Substitutions in an antibody Fv modelled against the toxin RelE

The binder covers a largely helical surface of the addiction module toxin RelE from unclassified Acidobacteriota, with a smaller patch of loop residues at its edge. This surface mixes hydrophobic side chains with exposed charges. All structures and all effects on binding described here are computed predictions, not measurements.

Target sequence: MIIITEERLIEYTKQHPDAASSLLRWGALVRAAKWRNVADTRRTFSHADPVGQCTIFNIKGNDYRLITGIDYGLQTVSLKHFLTHSEYNRGGWKKNC

Starting Fv, heavy and light chains: VH: EVQLVESGGGLVQPGGSLRLSCAASGFTDDTLFVHWVRQAPGKGLEWVASIFPGFGVTYYADSVKGRFTISADTSKNTAYLQMNSLRAEDTAVYYCARDSLSDDDDYYEIAYWGQGTLVTVSS VL: DIQMTQSPSSLSASVGDRVTITCRASQSIDNELAWYQQKPGKAPKLLIYSASSLQSGVPSRFSGSRSGTDFTLTISSLQPEDFATYYCQQRYIASRTFGQGTKVEIK

Computed backbone of the complex, before any changes:
């Protein structure tokens, strides 16, 4: 897959230094993956959660949520939000899905 | 089995430069950090720098920031430490180290260490 | 950066003794602390990861625990091969800082 907002991934590692290893490994696994659908995505990340037009990933266990858009046809992944567990539970991110 | 071999250590004058190399043999996972950790004679371990080779993301200890540069060549399974403006306090054994992802869990701990290479900064 | 304050700096003990080494983080690091053993002239060896998990191949006399930002390495019955220096190290952020070390000497 191609991460079309890769600069955001790097920015998230600076905003949340404790998540850097998990975020960068997530990014590397995404680059190596060729997902055709959500089932393929869940083979790579078993807890991936499709919500509307978004796909949500757990980063660093349950500490963070990475909100993404995946285009399976174009093989692209865009990063929308990187949220703590509490920010995620407030639900404001759903507006963009 | 992953093995790490450091090279490039030696005697250098203050203000000089050295380049350390860390060659990995066996399969390595480029989705994990590589580290340099140093130990001055009779002293404790000091983290120096880290790189995530897949994205080229780097981190430095304050004591070396602006003077040292970590890099990696994934095609050669090799990491480097370029050391400039060397000072006497940089005298140490420099270890190359690498994270492991445990089969039992998703933790990232420094599990692989090289033998170390000695850098001596002296007039 | 996160400061790791390790104590004691050294200790002497007899074979069979219970040995306790402590490490305090300057901020919350959850359970993201490792313990390393280093023998003279050798690279460090991972003993404990995630504060309390025993690395494969490490004897069960080694254990780790956490209380808030205080972490403890315990050797339940000291053996002659346990003569070494022990380090704590945080992996919570990328600046993987170490404690200053505890030298364990066999009396």
């Amino acid at each position: 897959m191609i991460i079309i907002t890769e600069e955001r991934l790097i920015e998230y590692t600076k905003q949340h230094p404790d998540a850097a290893s998990s975020l960068l490994r997530w990014g590397a696994l995404v680059r190596a993956a060729k997902w055709r659908n959500v089932a393929d995505t869940r083979r790579t990340f078993s807890h991936a959660d499709p919500v509307g037009q978004c796909t949500i990933f757990n980063i660093k266990g349950n500490d963070y949520r990475l909100i993404t858009g995946i285009d399976y046809g174009l093989q692209t992944v865009s990063l929308k939000h990187f949220l703590t567990h509490s920010e995620y539970n407030r639900g404001g991110w759903k507006k963009n899905c | 089995e992953v093995q790490l071999v450091e090279s490039g250590g030696g005697l250098v004058q203050p203000g000089g430069s050295l380049r350390l190399s860390c060659a990995a043999s066996g399969f390595t996972d480029d989705t994990l950090f590589v580290h340099w950790v140093r130990q001055a004679p009779g002293k404790g371990l000091e983290w120096v720098a880290s790189i995530f080779p897949g994205f080229g993301v780097t981190y430095y200890a304050d004591s070396v920031k602006g003077r040292f540069t970590i890099s990696a060549d994934t095609s050669k399974n090799t990491a480097y430490l370029q050391m400039n403006s060397l000072r006497a306090e940089d005298t140490a054994v420099y270890y190359c180290a690498r994270d492991s992802l445990s089969d039992d869990d998703d933790y990232y701990e420094i599990a692989y260490w090289g033998q170390g290479t000695l850098v001596t900064v002296s007039s | 950066d996160i400061q790791m304050t390790q104590s004691p700096s050294s200790l002497s003990a007899s074979v069979g003794d219970r040995v306790t080494i402590t490490c305090r983080a300057s901020q919350s690091i959850d359970n993201e602390l490792a313990w390393y053993q280093q023998k003279p002239g050798k690279a460090p060896k991972l003993l404990i990861y995630s504060a309390s998990s025993l690395q494969s191949g490490v004897p069960s006399r080694f254990s780790g625990s956490r209380s808030g930002t205080d972490f403890t390495l315990t050797i339940s019955s000291l053996q002659p091969e346990d003569f070494a220096t022990y380090y704590c190290q945080q992996r919570y952020i990328a600046s993987r800082t170490f404690g200053q070390g505890t030298k364990v000497e066999i009396k």

Residues are numbered sequentially along each chain, and binder residues are marked heavy or light. In the starting model, the heavy chain lies along the target helix that carries Ser21, Leu24, Arg25, Ala28 and Arg31, while the light chain meets target Pro17, Asp18 and Lys60. Each mutant is built from the current lead, initially the starting Fv, and compared with it.

Light Ala94 to Pro, in CDR-L3, is predicted to stabilize the complex. The alanine only grazes target Pro17, whereas the proline rests against both Pro17 and Ala20. Its ring probably suits this small nonpolar patch and may also stiffen the loop. This mutant becomes the current lead.

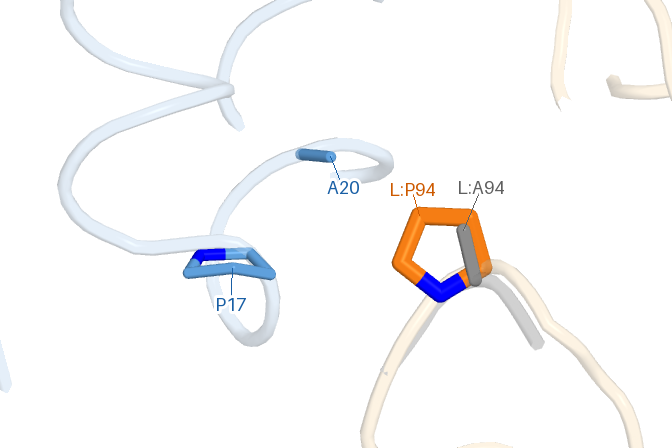
Light Ala94 to Pro beside target Pro17 and Ala20, with the old side chain in gray, the new one in orange and target residues in blue. Dashes in these pictures mark polar contacts in a single prediction; only those that persist from model to model count as bonds in the text.

With heavy Gly54 to Val, in CDR-H2, the complex is predicted to gain stability. Valine keeps the backbone hydrogen bond that glycine makes to target Arg31 and adds side-chain contact with target Ala28. The likely benefit is extra nonpolar surface covered without giving up the polar interaction. The substitution is carried forward.

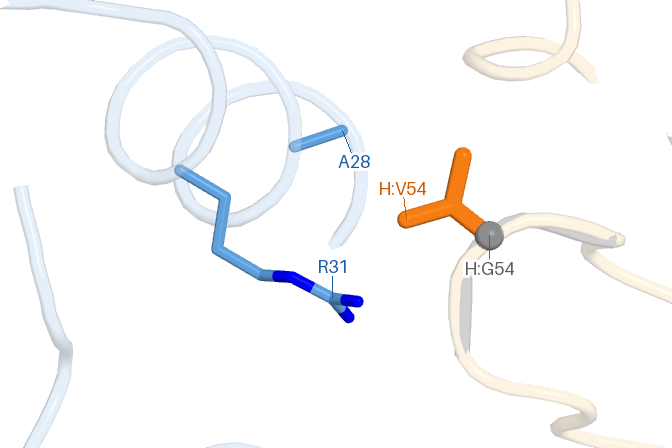
Heavy Gly54 to Val with target Ala28 and Arg31.

Heavy Thr31 to Gln, in CDR-H1, is predicted to destabilize the complex strongly. Threonine hydrogen-bonds to target Arg25 and lies against Ala28, but glutamine retains only a faint touch on Ala28. The salt bridge from heavy Asp29 to Arg25 and the backbone bond from heavy Val54 to Arg31 also disappear, suggesting that the longer side chain disturbs its surroundings. Threonine is kept.

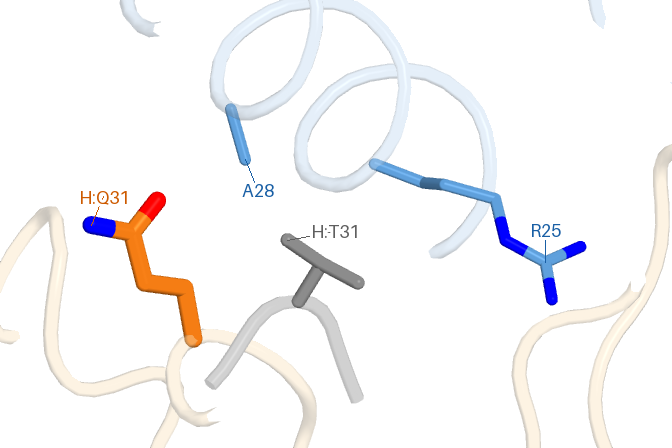
Heavy Thr31 to Gln with target Arg25 and Ala28.

Changing heavy Tyr59 to Phe, in CDR-H2, is predicted to destabilize the complex. Tyrosine brushes target Thr13 and Ala20, while phenylalanine has no persistent contact. The hydroxyl may help the ring reach the target, although such faint contacts explain little. Light Asp30 also ceases to lie near the like charge of target Asp63, which should if anything help. The current lead is unchanged.

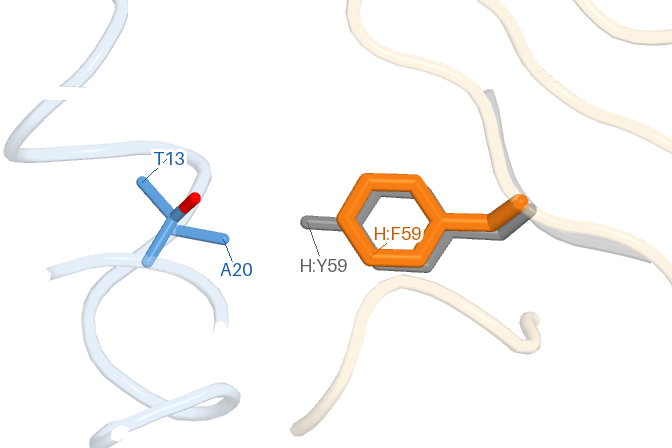
Heavy Tyr59 to Phe with target Thr13 and Ala20.

The double mutant heavy Val54 to Gln and heavy Val57 to Arg is predicted to destabilize the complex severely. In the current lead, these valines cover target Ala28 and Leu24, respectively. The mutant cannot be placed on the target with confidence, so its contacts are unknown. Long polar side chains plausibly fit this nonpolar surface poorly, but neither substitution can be singled out. Both are discarded.

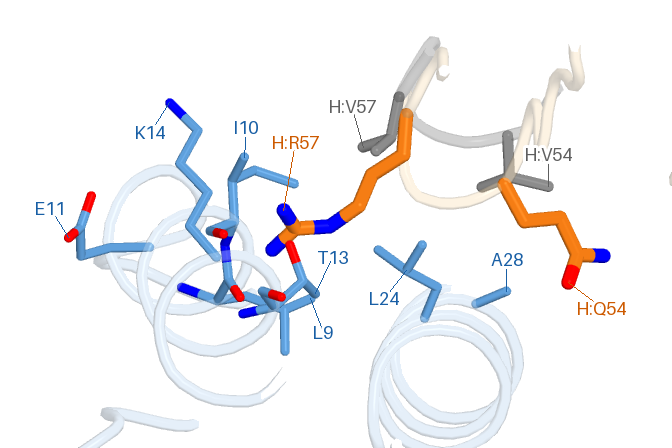
Heavy Val54 to Gln and Val57 to Arg, laid onto the earlier design's pose, near target Leu9, Ile10, Thr13, Leu24 and Ala28.

For light Tyr92 to Asn, in CDR-L3, the prediction is a less stable complex. The tyrosine ring lies against target Asp18, whereas asparagine forms a hydrogen bond to target Lys60. Meanwhile, light Glu32 loses its salt bridge to that lysine, and heavy Phe52 loses contact with target Arg25. The new bond apparently does not repay these losses, and tyrosine stays.

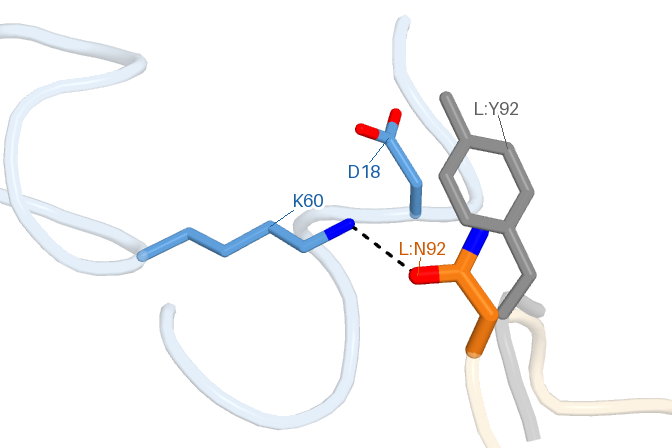
Light Tyr92 to Asn with target Asp18 and Lys60.

Together, heavy Thr31 to Ala and heavy Tyr108 to Phe are predicted to stabilize the complex. Alanine gives up the threonine's contact with target Ala28 but hydrogen-bonds to Arg25 through its backbone, so a side-chain hydroxyl appears dispensable here. In CDR-H3, phenylalanine keeps the tyrosine's contacts with target Ser21 and Arg25 and also reaches Ser22, perhaps because the ring settles closer without its hydroxyl. The gain cannot be assigned to either substitution alone. The double mutant becomes the current lead.

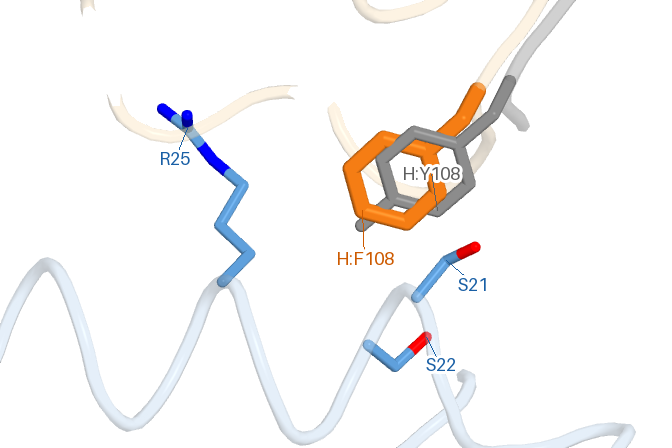
Heavy Tyr108 to Phe with target Ser21, Ser22 and Arg25.

Heavy Leu101 to Ile, in CDR-H3, leaves the predicted stability essentially unchanged. Both isomers lie against target Arg25, so this contact seems to accept either branching pattern. The current lead keeps leucine.

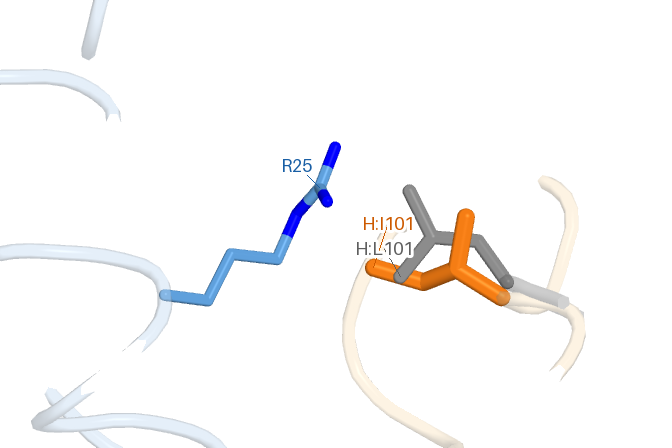
Heavy Leu101 to Ile with target Arg25.

Replacing heavy Leu32 with Trp, in CDR-H1, is predicted to destabilize the complex. Leucine and tryptophan both contact target Arg25, so the contacts do not account for the difference. The bulky indole may be hard to accommodate in the loop, and it finds no new partner on the target. The substitution is dropped.

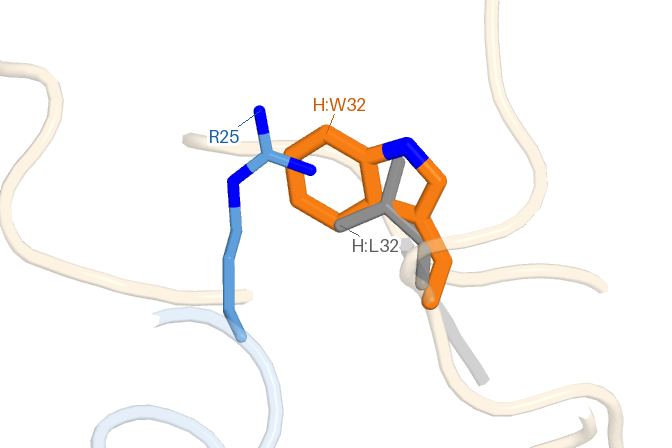
Heavy Leu32 to Trp with target Arg25.

Heavy Glu109 to Ile, in CDR-H3, has no appreciable effect on predicted stability. Neither side chain makes lasting contact with the target, which probably explains why removing the charge matters so little. Heavy Val54 gains a contact with target Arg31, without evident benefit. Glutamate is retained.

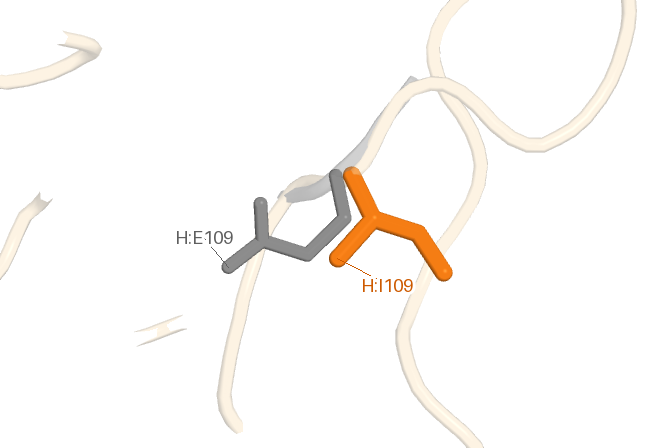
Heavy Glu109 to Ile, with no target residue close enough to be drawn.

Heavy Phe52 to Ile, in CDR-H2, is predicted to destabilize the complex greatly. The phenyl ring spans target Leu24, Arg25 and Ala28, while isoleucine reaches only Leu24. Heavy Ala31 also loses its bond to Arg25, heavy Phe33 its contact with Leu24, and light Pro94 its contact with Pro17. A new contact between heavy Val54 and target Arg31 does not compensate. The ring appears to support much of the surrounding interface and remains in the current lead.

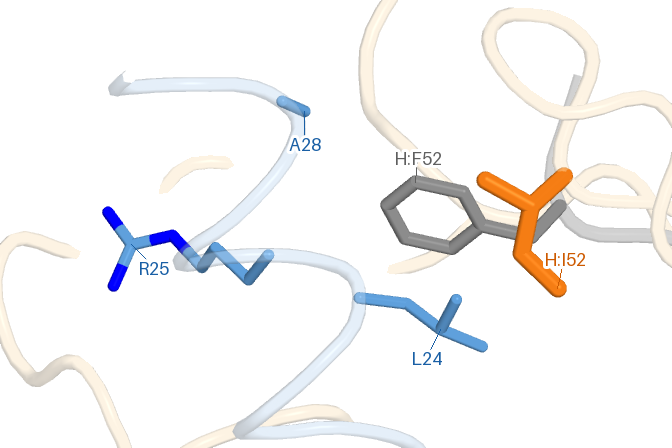
Heavy Phe52 to Ile with target Leu24, Arg25 and Ala28.

Combining heavy Ser100 to Tyr with heavy Leu101 to Ile is predicted neither to stabilize nor to destabilize the complex noticeably. Heavy position 100 has no sustained target contact with either side chain, and isoleucine again takes leucine's place against target Arg25. As the isoleucine is neutral alone, the tyrosine seems to add little. Neither is adopted.

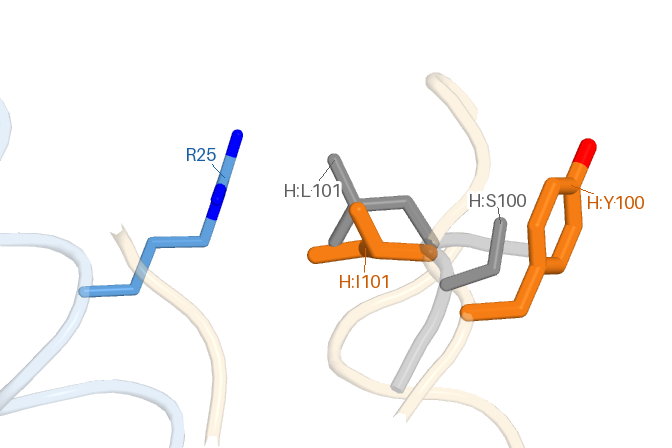
Heavy Ser100 to Tyr and Leu101 to Ile with target Arg25.

Heavy Phe52 to Asn brings a large predicted loss of stability. Asparagine keeps the contact with target Leu24 but not those with Arg25 and Ala28. The binder shifts on the target, and the backbone bonds from heavy Ala31 to Arg25 and from heavy Val54 to Arg31 are lost. A small amide presumably cannot fill the space the ring occupies. The current lead stands.

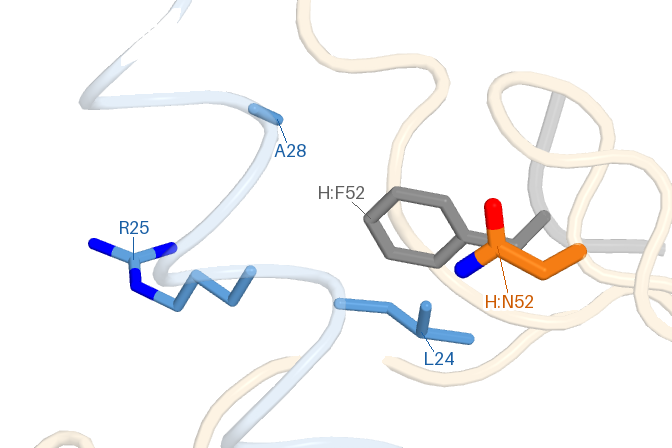
Heavy Phe52 to Asn with target Leu24, Arg25 and Ala28.

With heavy Phe52 to Leu, the complex is predicted to be strongly destabilized. Leucine likewise reaches only target Leu24, and heavy Phe108 loses contact with target Ser22. Since isoleucine, asparagine and leucine all give up Arg25 and Ala28, the position appears to need the breadth of an aromatic ring, with hydrophobicity alone insufficient. Phenylalanine is kept.

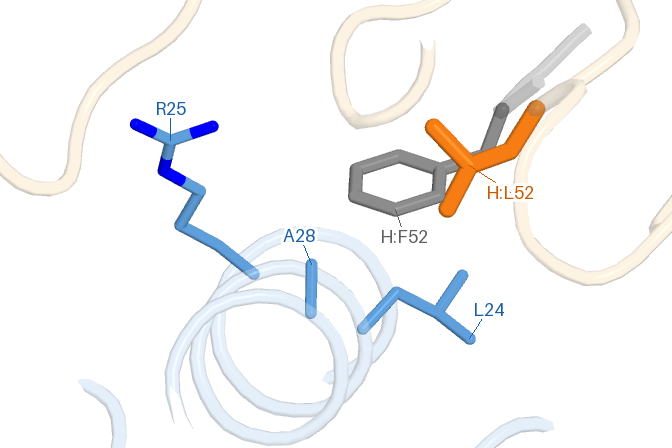
Heavy Phe52 to Leu with target Leu24, Arg25 and Ala28.

Heavy Phe108 to Ile is predicted to destabilize the complex. Phenylalanine covers target Ser21, Ser22 and Arg25, whereas isoleucine holds no stable contact. Both tyrosine and phenylalanine reach the helix from here, so the shorter, branched side chain probably falls short. The mutant is set aside.

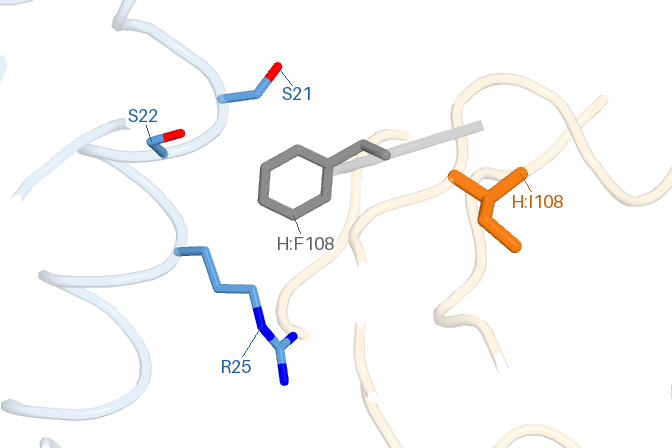
Heavy Phe108 to Ile with target Ser21, Ser22 and Arg25.

A large predicted destabilization follows from heavy Val57 to Pro. Both residues contact target Ile10 and Leu24, so the direct contacts offer no explanation. Heavy Phe52 does lose contact with target Arg25, which suggests that proline's constrained backbone distorts CDR-H2. Valine stays.

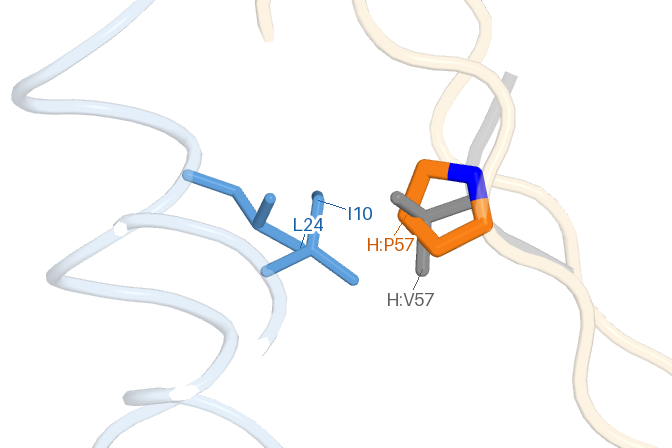
Heavy Val57 to Pro with target Ile10 and Leu24.

The best design overall carries light Ala94 to Pro, heavy Gly54 to Val, heavy Thr31 to Ala and heavy Tyr108 to Phe. It is predicted to form a much more stable complex than the starting Fv, and its interface is modelled with confidence.

Final Fv: VH: EVQLVESGGGLVQPGGSLRLSCAASGFTDDALFVHWVRQAPGKGLEWVASIFPVFGVTYYADSVKGRFTISADTSKNTAYLQMNSLRAEDTAVYYCARDSLSDDDDYFEIAYWGQGTLVTVSS VL: DIQMTQSPSSLSASVGDRVTITCRASQSIDNELAWYQQKPGKAPKLLIYSASSLQSGVPSRFSGSRSGTDFTLTISSLQPEDFATYYCQQRYIPSRTFGQGTKVEIK

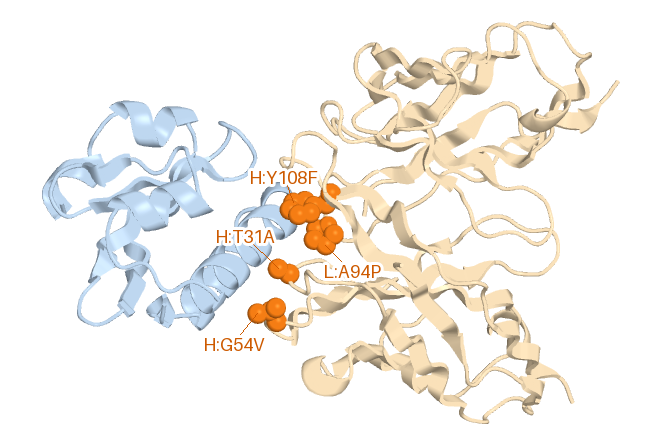
The whole final complex, with the target in pale blue, the binder in pale orange and side chains that differ from the start as orange spheres.

The predictions favor a binder that covers the target helix from Ser21 to Arg31 with aromatic and compact nonpolar side chains. Phenylalanine is strongly preferred at heavy 52, across Leu24, Arg25 and Ala28, and a ring is favored at heavy 108. Heavy Phe33 and Phe55 extend this cover, though neither is varied. Target Arg25 is held by a salt bridge from heavy Asp29, a backbone bond from a small residue at heavy 31, and aliphatic side chains at heavy 32 and 101. Valine suits heavy 54 and 57, proline suits light 94 against target Pro17 and Ala20, and tyrosine is preferred at light 92 and heavy 59.

The predictions disfavor smaller, nonaromatic replacements for the rings at heavy 52, heavy 108 and light 92, larger residues such as glutamine at heavy 31 or tryptophan at heavy 32, proline at heavy 57, and long polar side chains at heavy 54 and 57 together. The changes tried at heavy 100 and 109, which lack lasting target contact, offer no predicted gain.